Designing a minibinder against a bacterial winged helix response regulator

The target is a bacterial two-component transcriptional regulator of the winged helix family.

Target sequence: MVDAGDLVIDLGAATVTRAGERVHLTPREWGVLQMLVAHRGRLVTQRQLLQTVWGPAYTEETQYLRVYMGQLRRKLETDPAHPRHLITEAGRGYRFEVPAAGERPSEDR

Starting binder sequence: QPFLLESLNSKAAKEFLSYIRRKFKISLSTARIIFFLLQDLAESGVDDKDDYIDYLREFIDDNTDISSDASDEELEEAVEQYFEMLKKQ

Modelled complex:
């Protein structure tokens, strides 16, 4: 269970909620998100994502990944143009950021 | 258990890709993206063609680098051709 504020991701149950509402992801959308969340805070390269989600024949098809990242941001980010969780590392890949998890209710304690 | 759809290498998939390329005047790369988006819906168990049409519309509207002036009628026809491809498997 990864709690990123308004976004809650359960890798074991393969579910995503945003602001308490279930968000439907397609299999490849989930495949991308799952991989980023499993490595949260760390770069996942374009090659790794493409190989895992599309297969070894597609490791250079970075445009596929850009399209799917756009779909994920639209579904999961408050402002897709200024993502807070699904971060591009230009020329290298992507990273899932978790704000200080669990700090929302007790952040100033 | 999940239904595993055929890869881009099948004869039926190649025919669909050729159709989409001609219909929307797009690159093979863009046509493959459309194929994978539709395949994802099919593997999710979506069987309502209107849901496929809506998904394609969103993709086209959001991707200015590969946008086309596709009418709703053209999108409906493309989805019908995708389902015909599935029958040929």
């Amino acid at each position: 269970m990864v709690d990123a504020g308004d976004l809650v991701i359960d890798l074991g149950a393969a579910t995503v909620t945003r602001a308490g509402e279930r968000v439907h992801l397609t299999p490849r959308e989930w495949g991308v998100l799952q991989m980023l969340v499993a490595h949260r805070g760390r770069l996942v390269t374009q090659r790794q994502l493409l190989q895992t989600v599309w297969g070894p024949a597609y490791t250079e098809e970075t445009q596929y990944l850009r399209v799917y990242m756009g779909q994920l941001r639209r579904k999961l980010e408050t402002d897709p143009a200024h993502p807070r969780h699904l971060i591009t590392e230009a020329g290298r890949g992507y990273r899932f950021e978790v704000p200080a998890a669990g700090e929302r209710p007790s952040e100033d304690r | 258990q999940p239904f595993l759809l055929e890869s881009l290498n099948s004869k039926a998939a190649k025919e669909f890709l050729s159709y989409i390329r001609r219909k929307f005047k797009i690159s093979l790369s863009t046509a493959r993206i459309i194929f994978f988006l539709l395949q994802d819906l099919a593997e999710s168990g979506v069987d309502d063609k209107d849901d496929y049409i809506d998904y394609l519309r969103e993709f086209i509207d959001d991707n200015t680098d590969i946008s086309s002036d596709a009418s709703d009628e053209e999108l409906e026809e493309a989805v019908e051709q995708y389902f015909e491809m599935l029958k040929k498997q």

All structures and outcomes here come from computational prediction, not measurement, so real binding may differ.

Is a gain, a loss or no change expected from replacing binder Gln1 to Ser and Arg32 to Glu? Prediction: a gain, and this mutant becomes the current lead. In the binder's second helix, Arg32 only rests against target Tyr64, while Glu32 keeps that contact and adds a hydrogen bond. Position 1 has no lasting contact either way, so Glu32 is the likelier cause, though it is not tested alone.

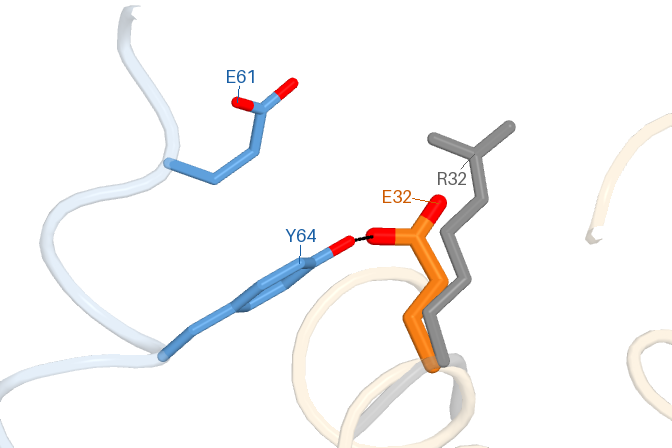
Binder Arg32 to Glu near target Glu61 and Tyr64, with the old side chain gray, the new one orange and target residues blue. Dashes in these pictures mark polar contacts in a single prediction; the text counts only contacts that most of the models share.

Do Ser29 to Tyr, Glu32 to Phe, Ile33 to Asn and Asp40 to Gln, all in the binder's second helix, disrupt the modelled association? Prediction: yes, severely, and the mutant cannot be placed reliably on the target. In the current lead, Ser29 and Glu32 hydrogen-bond to target Gln63 and Tyr64, Ile33 fits against target Gln63, Tyr64 and Val67, and Asp40 forms a salt bridge with target Arg28. Added bulk, lost charge or a polar group in a greasy site could each be responsible.

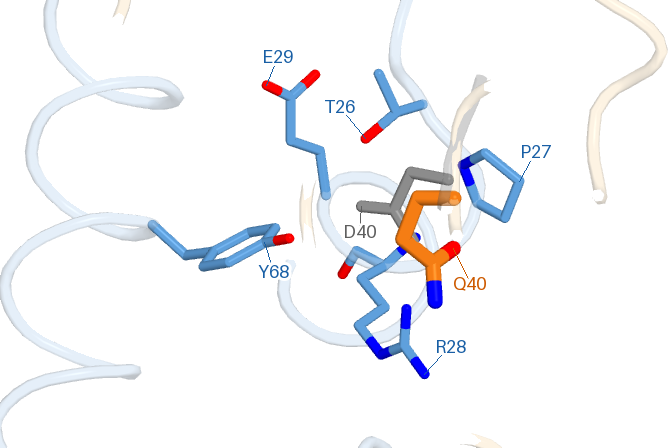
Binder Asp40 to Gln, overlaid on the earlier pose, with target Thr26, Pro27, Arg28, Glu29 and Tyr68.

Do binder Ser29 to Ile, Ser44 to Glu, Phe59 to Ser and Asp62 to Gly strengthen predicted binding? Prediction: yes, and all four pass into the current lead. Ile29 trades a hydrogen bond to target Gln63 for broader contact with target Glu61, Gln63 and Tyr64, and Glu44 hydrogen-bonds to target His24. In the binder's third helix, position 59 switches from target Val67 to Gln71, binder Asn63 now meets that valine, and Gly62 gives up a salt bridge with target Arg74. The new contacts apparently outweigh the losses, but no single replacement can be credited.

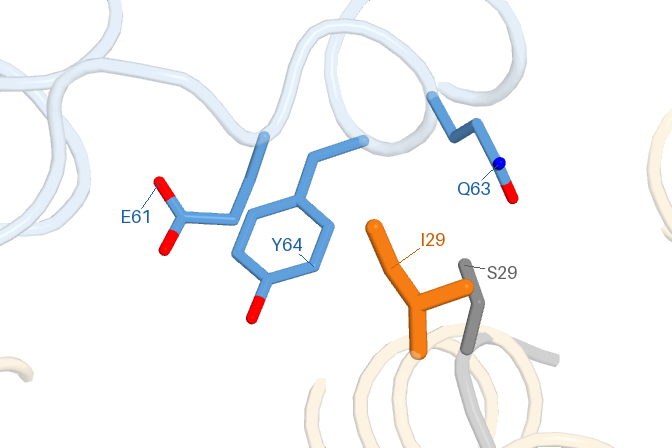
Binder Ser29 to Ile beside target Glu61, Gln63 and Tyr64.

Does the binder's Gln39 to Glu mutant enhance modelled binding? Prediction: no, binding is about the same, and Gln39 stays. The hydrogen bond to target Arg28 becomes a salt bridge, while binder Ser59 loses touch with target Gln71. Binder Asp40 already pairs with that arginine, so another negative charge may add little.

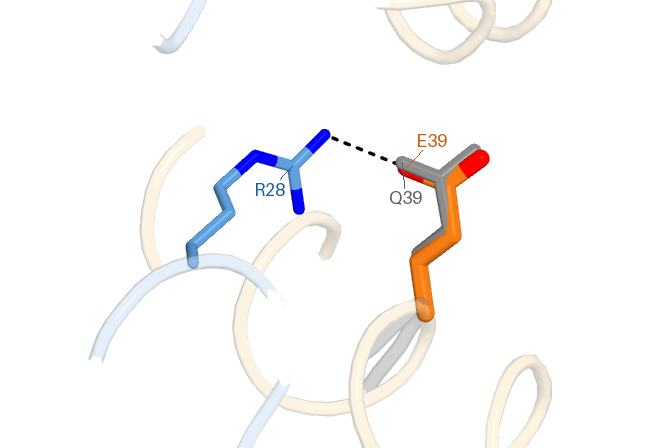
Binder Gln39 to Glu beside target Arg28.

Would a binder with Glu32 to Trp, Ile33 to Leu, Phe36 to Tyr and Asp40 to Glu be expected to bind more weakly than the current lead, or more strongly? Prediction: much more weakly, with no trustworthy bound arrangement. In the lead, binder Phe36 nestles among target Arg28, Trp54, Tyr58 and Tyr64, and the other three positions line the same helical face. Even conservative replacements alter length or branching, and together with a bulky tryptophan they may spoil a close fit.

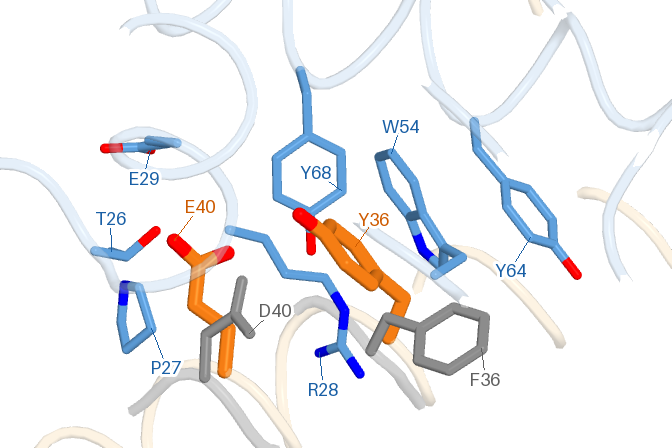
Binder Phe36 to Tyr and Asp40 to Glu, overlaid on the earlier pose, with target Thr26, Pro27, Arg28, Glu29, Trp54, Tyr64 and Tyr68.

Are binder Tyr55 to Asp and Ser59 to His a good or a bad idea for predicted binding? Prediction: a bad idea, as affinity drops sharply. Tyr55, in the third helix, lies against target Thr26 and hydrogen-bonds to target Glu29. The short Asp55 does neither and may be repelled by that glutamate. His59 still touches target Gln71, so suspicion falls mainly on position 55.

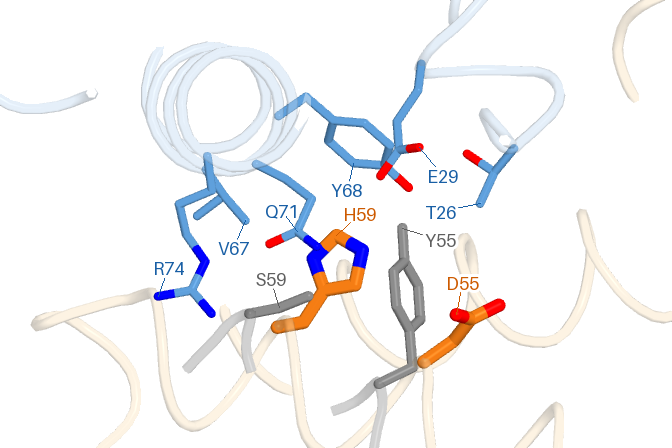
Binder Tyr55 to Asp and Ser59 to His with target Thr26, Glu29, Val67, Tyr68, Gln71 and Arg74.

Is a gain, a loss or no change expected from binder Tyr55 to Trp alone? Prediction: a loss. Tryptophan keeps the contact with target Thr26 and reaches target Gln71, but the hydrogen bond to target Glu29 disappears. An aromatic ring seems insufficient without tyrosine's hydroxyl at its tip.

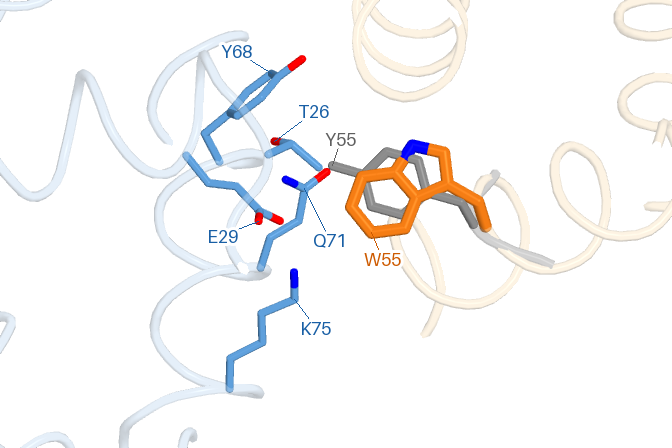
Binder Tyr55 to Trp with target Thr26, Glu29, Tyr68, Gln71 and Lys75.

Do binder Ile29 to Ala and Leu37 to Ile disrupt the modelled association? Prediction: yes, it weakens. Ala29 retains target Gln63 but no longer reaches target Glu61 or Tyr64. Leu37 sits against target Tyr68, which Ile37 only grazes. Both replacements thin the packing along the second helix, and new contacts from binder Tyr55 to target Lys75 evidently do not compensate.

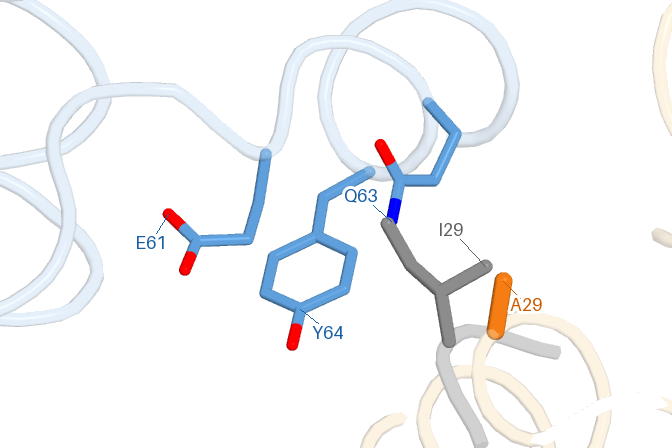
Binder Ile29 to Ala beside target Glu61, Gln63 and Tyr64.

Does binder Ile33 to Gln strengthen predicted binding? Prediction: no, binding gets weaker. Glutamine still meets target Tyr64 and Val67 but loses target Gln63. Its amide gains no hydrogen bond, so the cost probably lies in placing a polar group against a largely nonpolar patch.

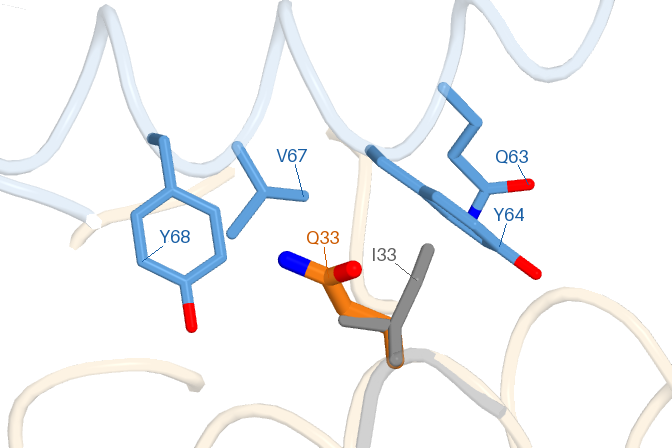
Binder Ile33 to Gln with target Gln63, Tyr64, Val67 and Tyr68.

Does the mutant with binder Leu4 to Tyr and Tyr55 to Ser enhance modelled binding? Prediction: no, it reduces binding. Position 4, in the opening loop, holds no persistent contact before or after. Ser55 has a hydroxyl but lacks the reach to meet target Thr26 or Glu29, which suggests that tyrosine's length matters too. Binder Leu8 and Ser59 also lose their contacts.

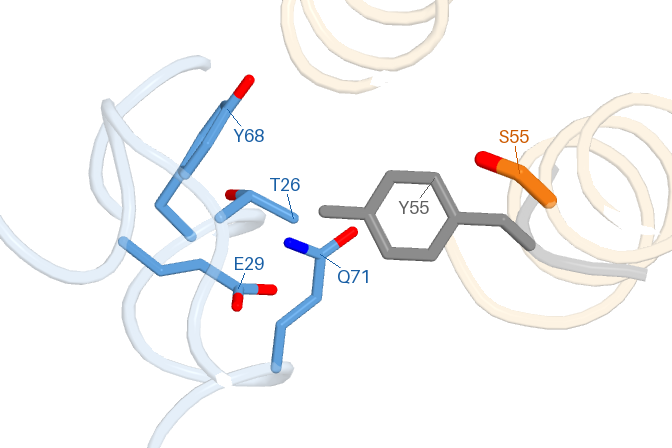
Binder Tyr55 to Ser with target Thr26, Glu29, Tyr68 and Gln71.

Would a binder with Ser1 to Ile, Phe3 to Tyr, Leu4 to Ile and Gly62 to Arg be expected to bind more weakly or more strongly? Prediction: more weakly. In the opening loop, Ile1 now brushes target Thr52 and Ile4 meets target Arg28, while Tyr3 stays clear. Arg62 loses glycine's faint contact with target Arg74, perhaps through charge repulsion, yet binder Glu58 gains a salt bridge there. The contacts do not readily explain the decline.

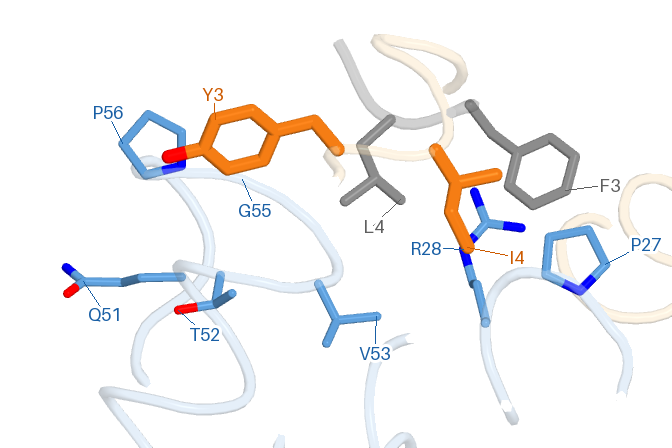
Binder Phe3 to Tyr and Leu4 to Ile, with the old binder overlaid on the new pose, near target Pro27, Arg28, Gln51, Thr52, Val53, Gly55 and Pro56.

Is binder Asp40 to Ile a good or a bad idea for predicted binding? Prediction: a bad idea, with a large fall in affinity. Asp40 sits against target Thr26 and Pro27, pairs with target Arg28 and hydrogen-bonds to target Tyr68. Isoleucine can make neither polar interaction and instead leans on target Tyr68 and Gln71. The binder shifts, and its Leu8 and Ile29 lose contacts some distance away, suggesting that the aspartate anchors the whole arrangement.

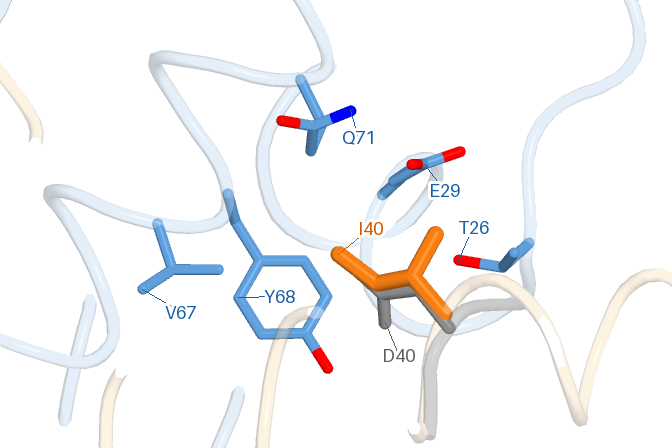
Binder Asp40 to Ile, with the old binder overlaid on the new pose, near target Thr26, Glu29, Val67, Tyr68 and Gln71.

Is a gain, a loss or no change expected from binder Glu32 to Lys? Prediction: a loss. Lysine forfeits the hydrogen bond to target Tyr64 and hardly meets its ring, and binder Ile29 slips off that tyrosine too. Like the original arginine, lysine cannot accept a hydrogen bond through its side chain, which may be why glutamate suits this position.

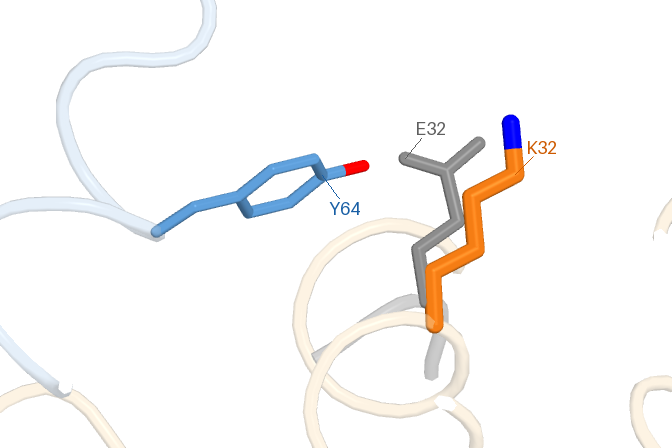
Binder Glu32 to Lys beside target Tyr64.

Does reverting binder Glu44 to Ser disrupt the modelled association? Prediction: no, it is essentially unaffected, and the current lead keeps Glu44. Serine loses the hydrogen bond to target His24 and only skims target Pro27. These contacts at the far end of the second helix appear dispensable, so the earlier four-replacement gain probably arose elsewhere.

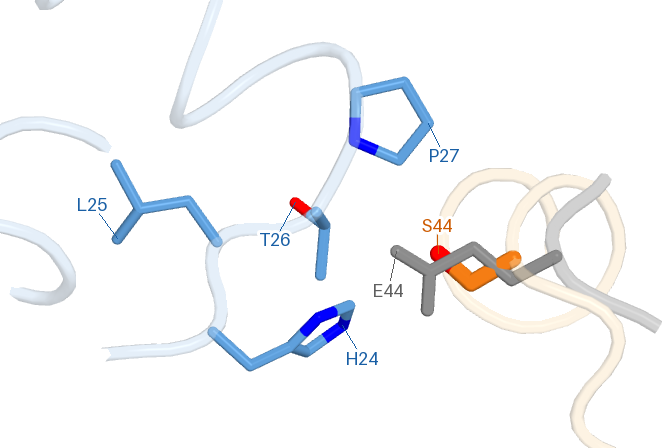
Binder Glu44 to Ser with target His24, Leu25, Thr26 and Pro27.

Do binder Leu4 to Met, Leu41 to Pro, Gly62 to Ser and Ile66 to Val strengthen predicted binding? Prediction: no, binding gets much weaker. Ser62 gains a hydrogen bond to target Arg74, but Val66 loses target Val67, and Met4 and Pro41 have no lasting contact. Binder Gln39 and Asp40 also lose their polar links to target Arg28. Proline lacks the backbone NH that a helix needs, so distortion next to Asp40 is a plausible, though unisolated, cause.

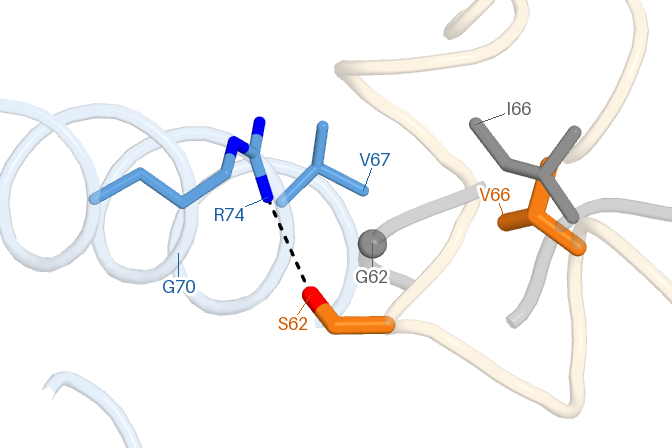
Binder Gly62 to Ser and Ile66 to Val with target Val67, Gly70 and Arg74.

Does the binder's Ile33 to Val mutant enhance modelled binding? Prediction: yes, and it becomes the current lead. Valine keeps target Tyr64 and Val67 and exchanges target Gln63 for Tyr68. Binder Thr30 now hydrogen-bonds to target Gln63, and binder Leu37 gains a backbone hydrogen bond with target Tyr68 and contact with target Gln71. A smaller side chain that remains nonpolar may let the helix settle more snugly.

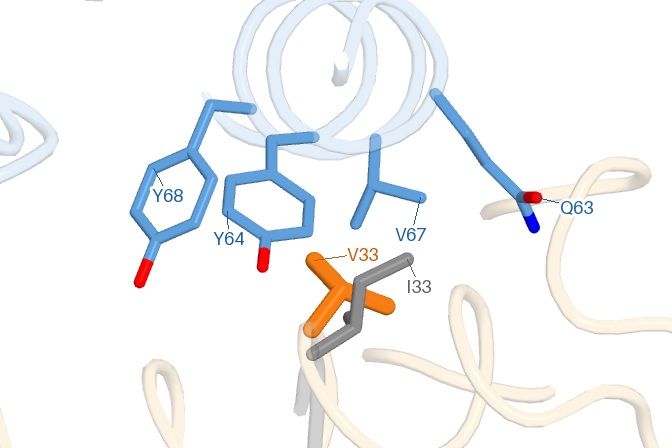
Binder Ile33 to Val with target Gln63, Tyr64, Val67 and Tyr68.

Would a binder with Gln39 to Glu and Glu58 to Asp be expected to bind more weakly or more strongly? Prediction: much more weakly. Glu39 again forms a salt bridge with target Arg28, and Asp58 gains a backbone hydrogen bond with target Arg74. However, target Tyr68 loses its contact with binder Val33 and its hydrogen bonds to the backbone of binder Phe36 and Leu37. Glu39 was neutral in an earlier lead, so the cause may be Asp58, a poorer helix former, or the combination with Val33.

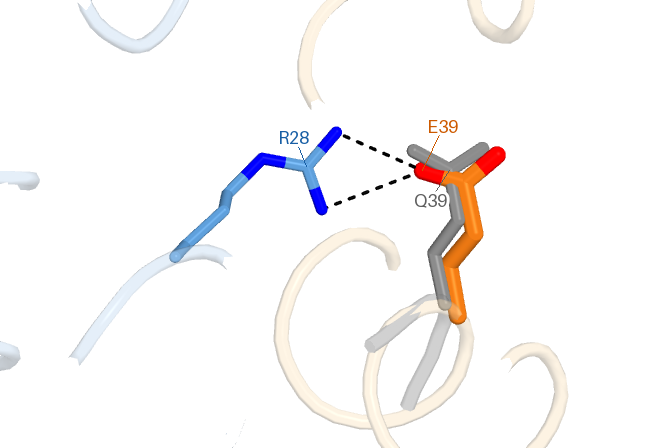
Binder Gln39 to Glu next to target Arg28.

Are binder Leu41 to Glu, Tyr55 to Lys, Glu58 to Val and Ser59 to Thr a good or a bad idea for predicted binding? Prediction: a bad idea, as affinity falls steeply. In the current lead, Tyr55 hydrogen-bonds to target Glu29 and Gln71, and Ser59 also bonds to that glutamine. Lys55 only skims those residues despite a charge that complements the glutamate, and Thr59 disengages. Positions 41 and 58 have little contact either way, so the third helix's lost hydrogen bonds are the likeliest explanation.

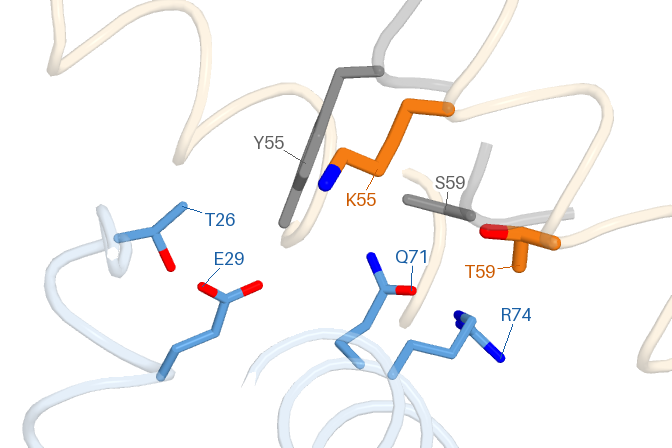
Binder Tyr55 to Lys and Ser59 to Thr with target Thr26, Glu29, Gln71 and Arg74.

Is a gain, a loss or no change expected from binder Thr30 to Asn? Prediction: no real change, and Thr30 stays. Asparagine preserves the hydrogen bond to target Gln63, while binder Val33 trades target Tyr68 for Gln63 and binder Leu37 loses some contacts. Either small polar side chain seems to serve.

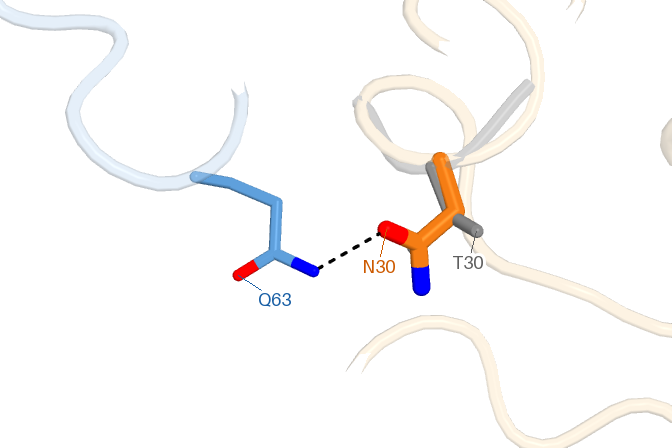
Binder Thr30 to Asn beside target Gln63.

The best design overall carries Gln1 to Ser, Ser29 to Ile, Arg32 to Glu, Ile33 to Val, Ser44 to Glu, Phe59 to Ser and Asp62 to Gly. It is predicted to bind far better than the starting design, with a confidently modelled interface.

Final binder sequence: SPFLLESLNSKAAKEFLSYIRRKFKISLITAEVIFFLLQDLAEEGVDDKDDYIDYLRESIDGNTDISSDASDEELEEAVEQYFEMLKKQ

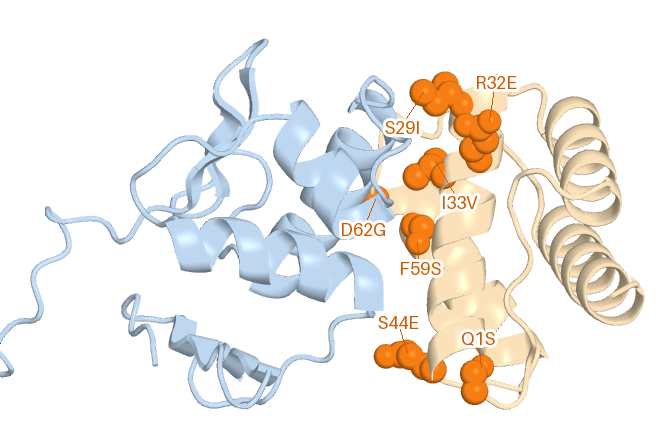
The final complex, with the target pale blue, the binder pale orange and side chains that differ from the start as orange spheres.

For this target, the predictions favor a binder helix that fits closely against target Tyr64, Val67 and Tyr68. On the binder, that means a small nonpolar valine at 33 and a hydrogen-bond acceptor such as glutamate at 32. Ile29, Phe36 and Leu37 supply the surrounding packing, although they were only ever changed alongside other residues. The polar anchors appear to be binder Asp40, facing target Thr26, Arg28 and Tyr68, and binder Tyr55, whose length and hydroxyl reach target Glu29 and Gln71.

The predictions tolerate some variation at binder positions 30 and 44, and show no benefit from an added negative charge at 39. They disfavor a positive charge at 32, a polar side chain at 33, a nonpolar one at 40 and every tested alternative to tyrosine at 55. More tentatively, they argue against proline within the second helix and against reshaping several of its contact residues at once with bulkier groups.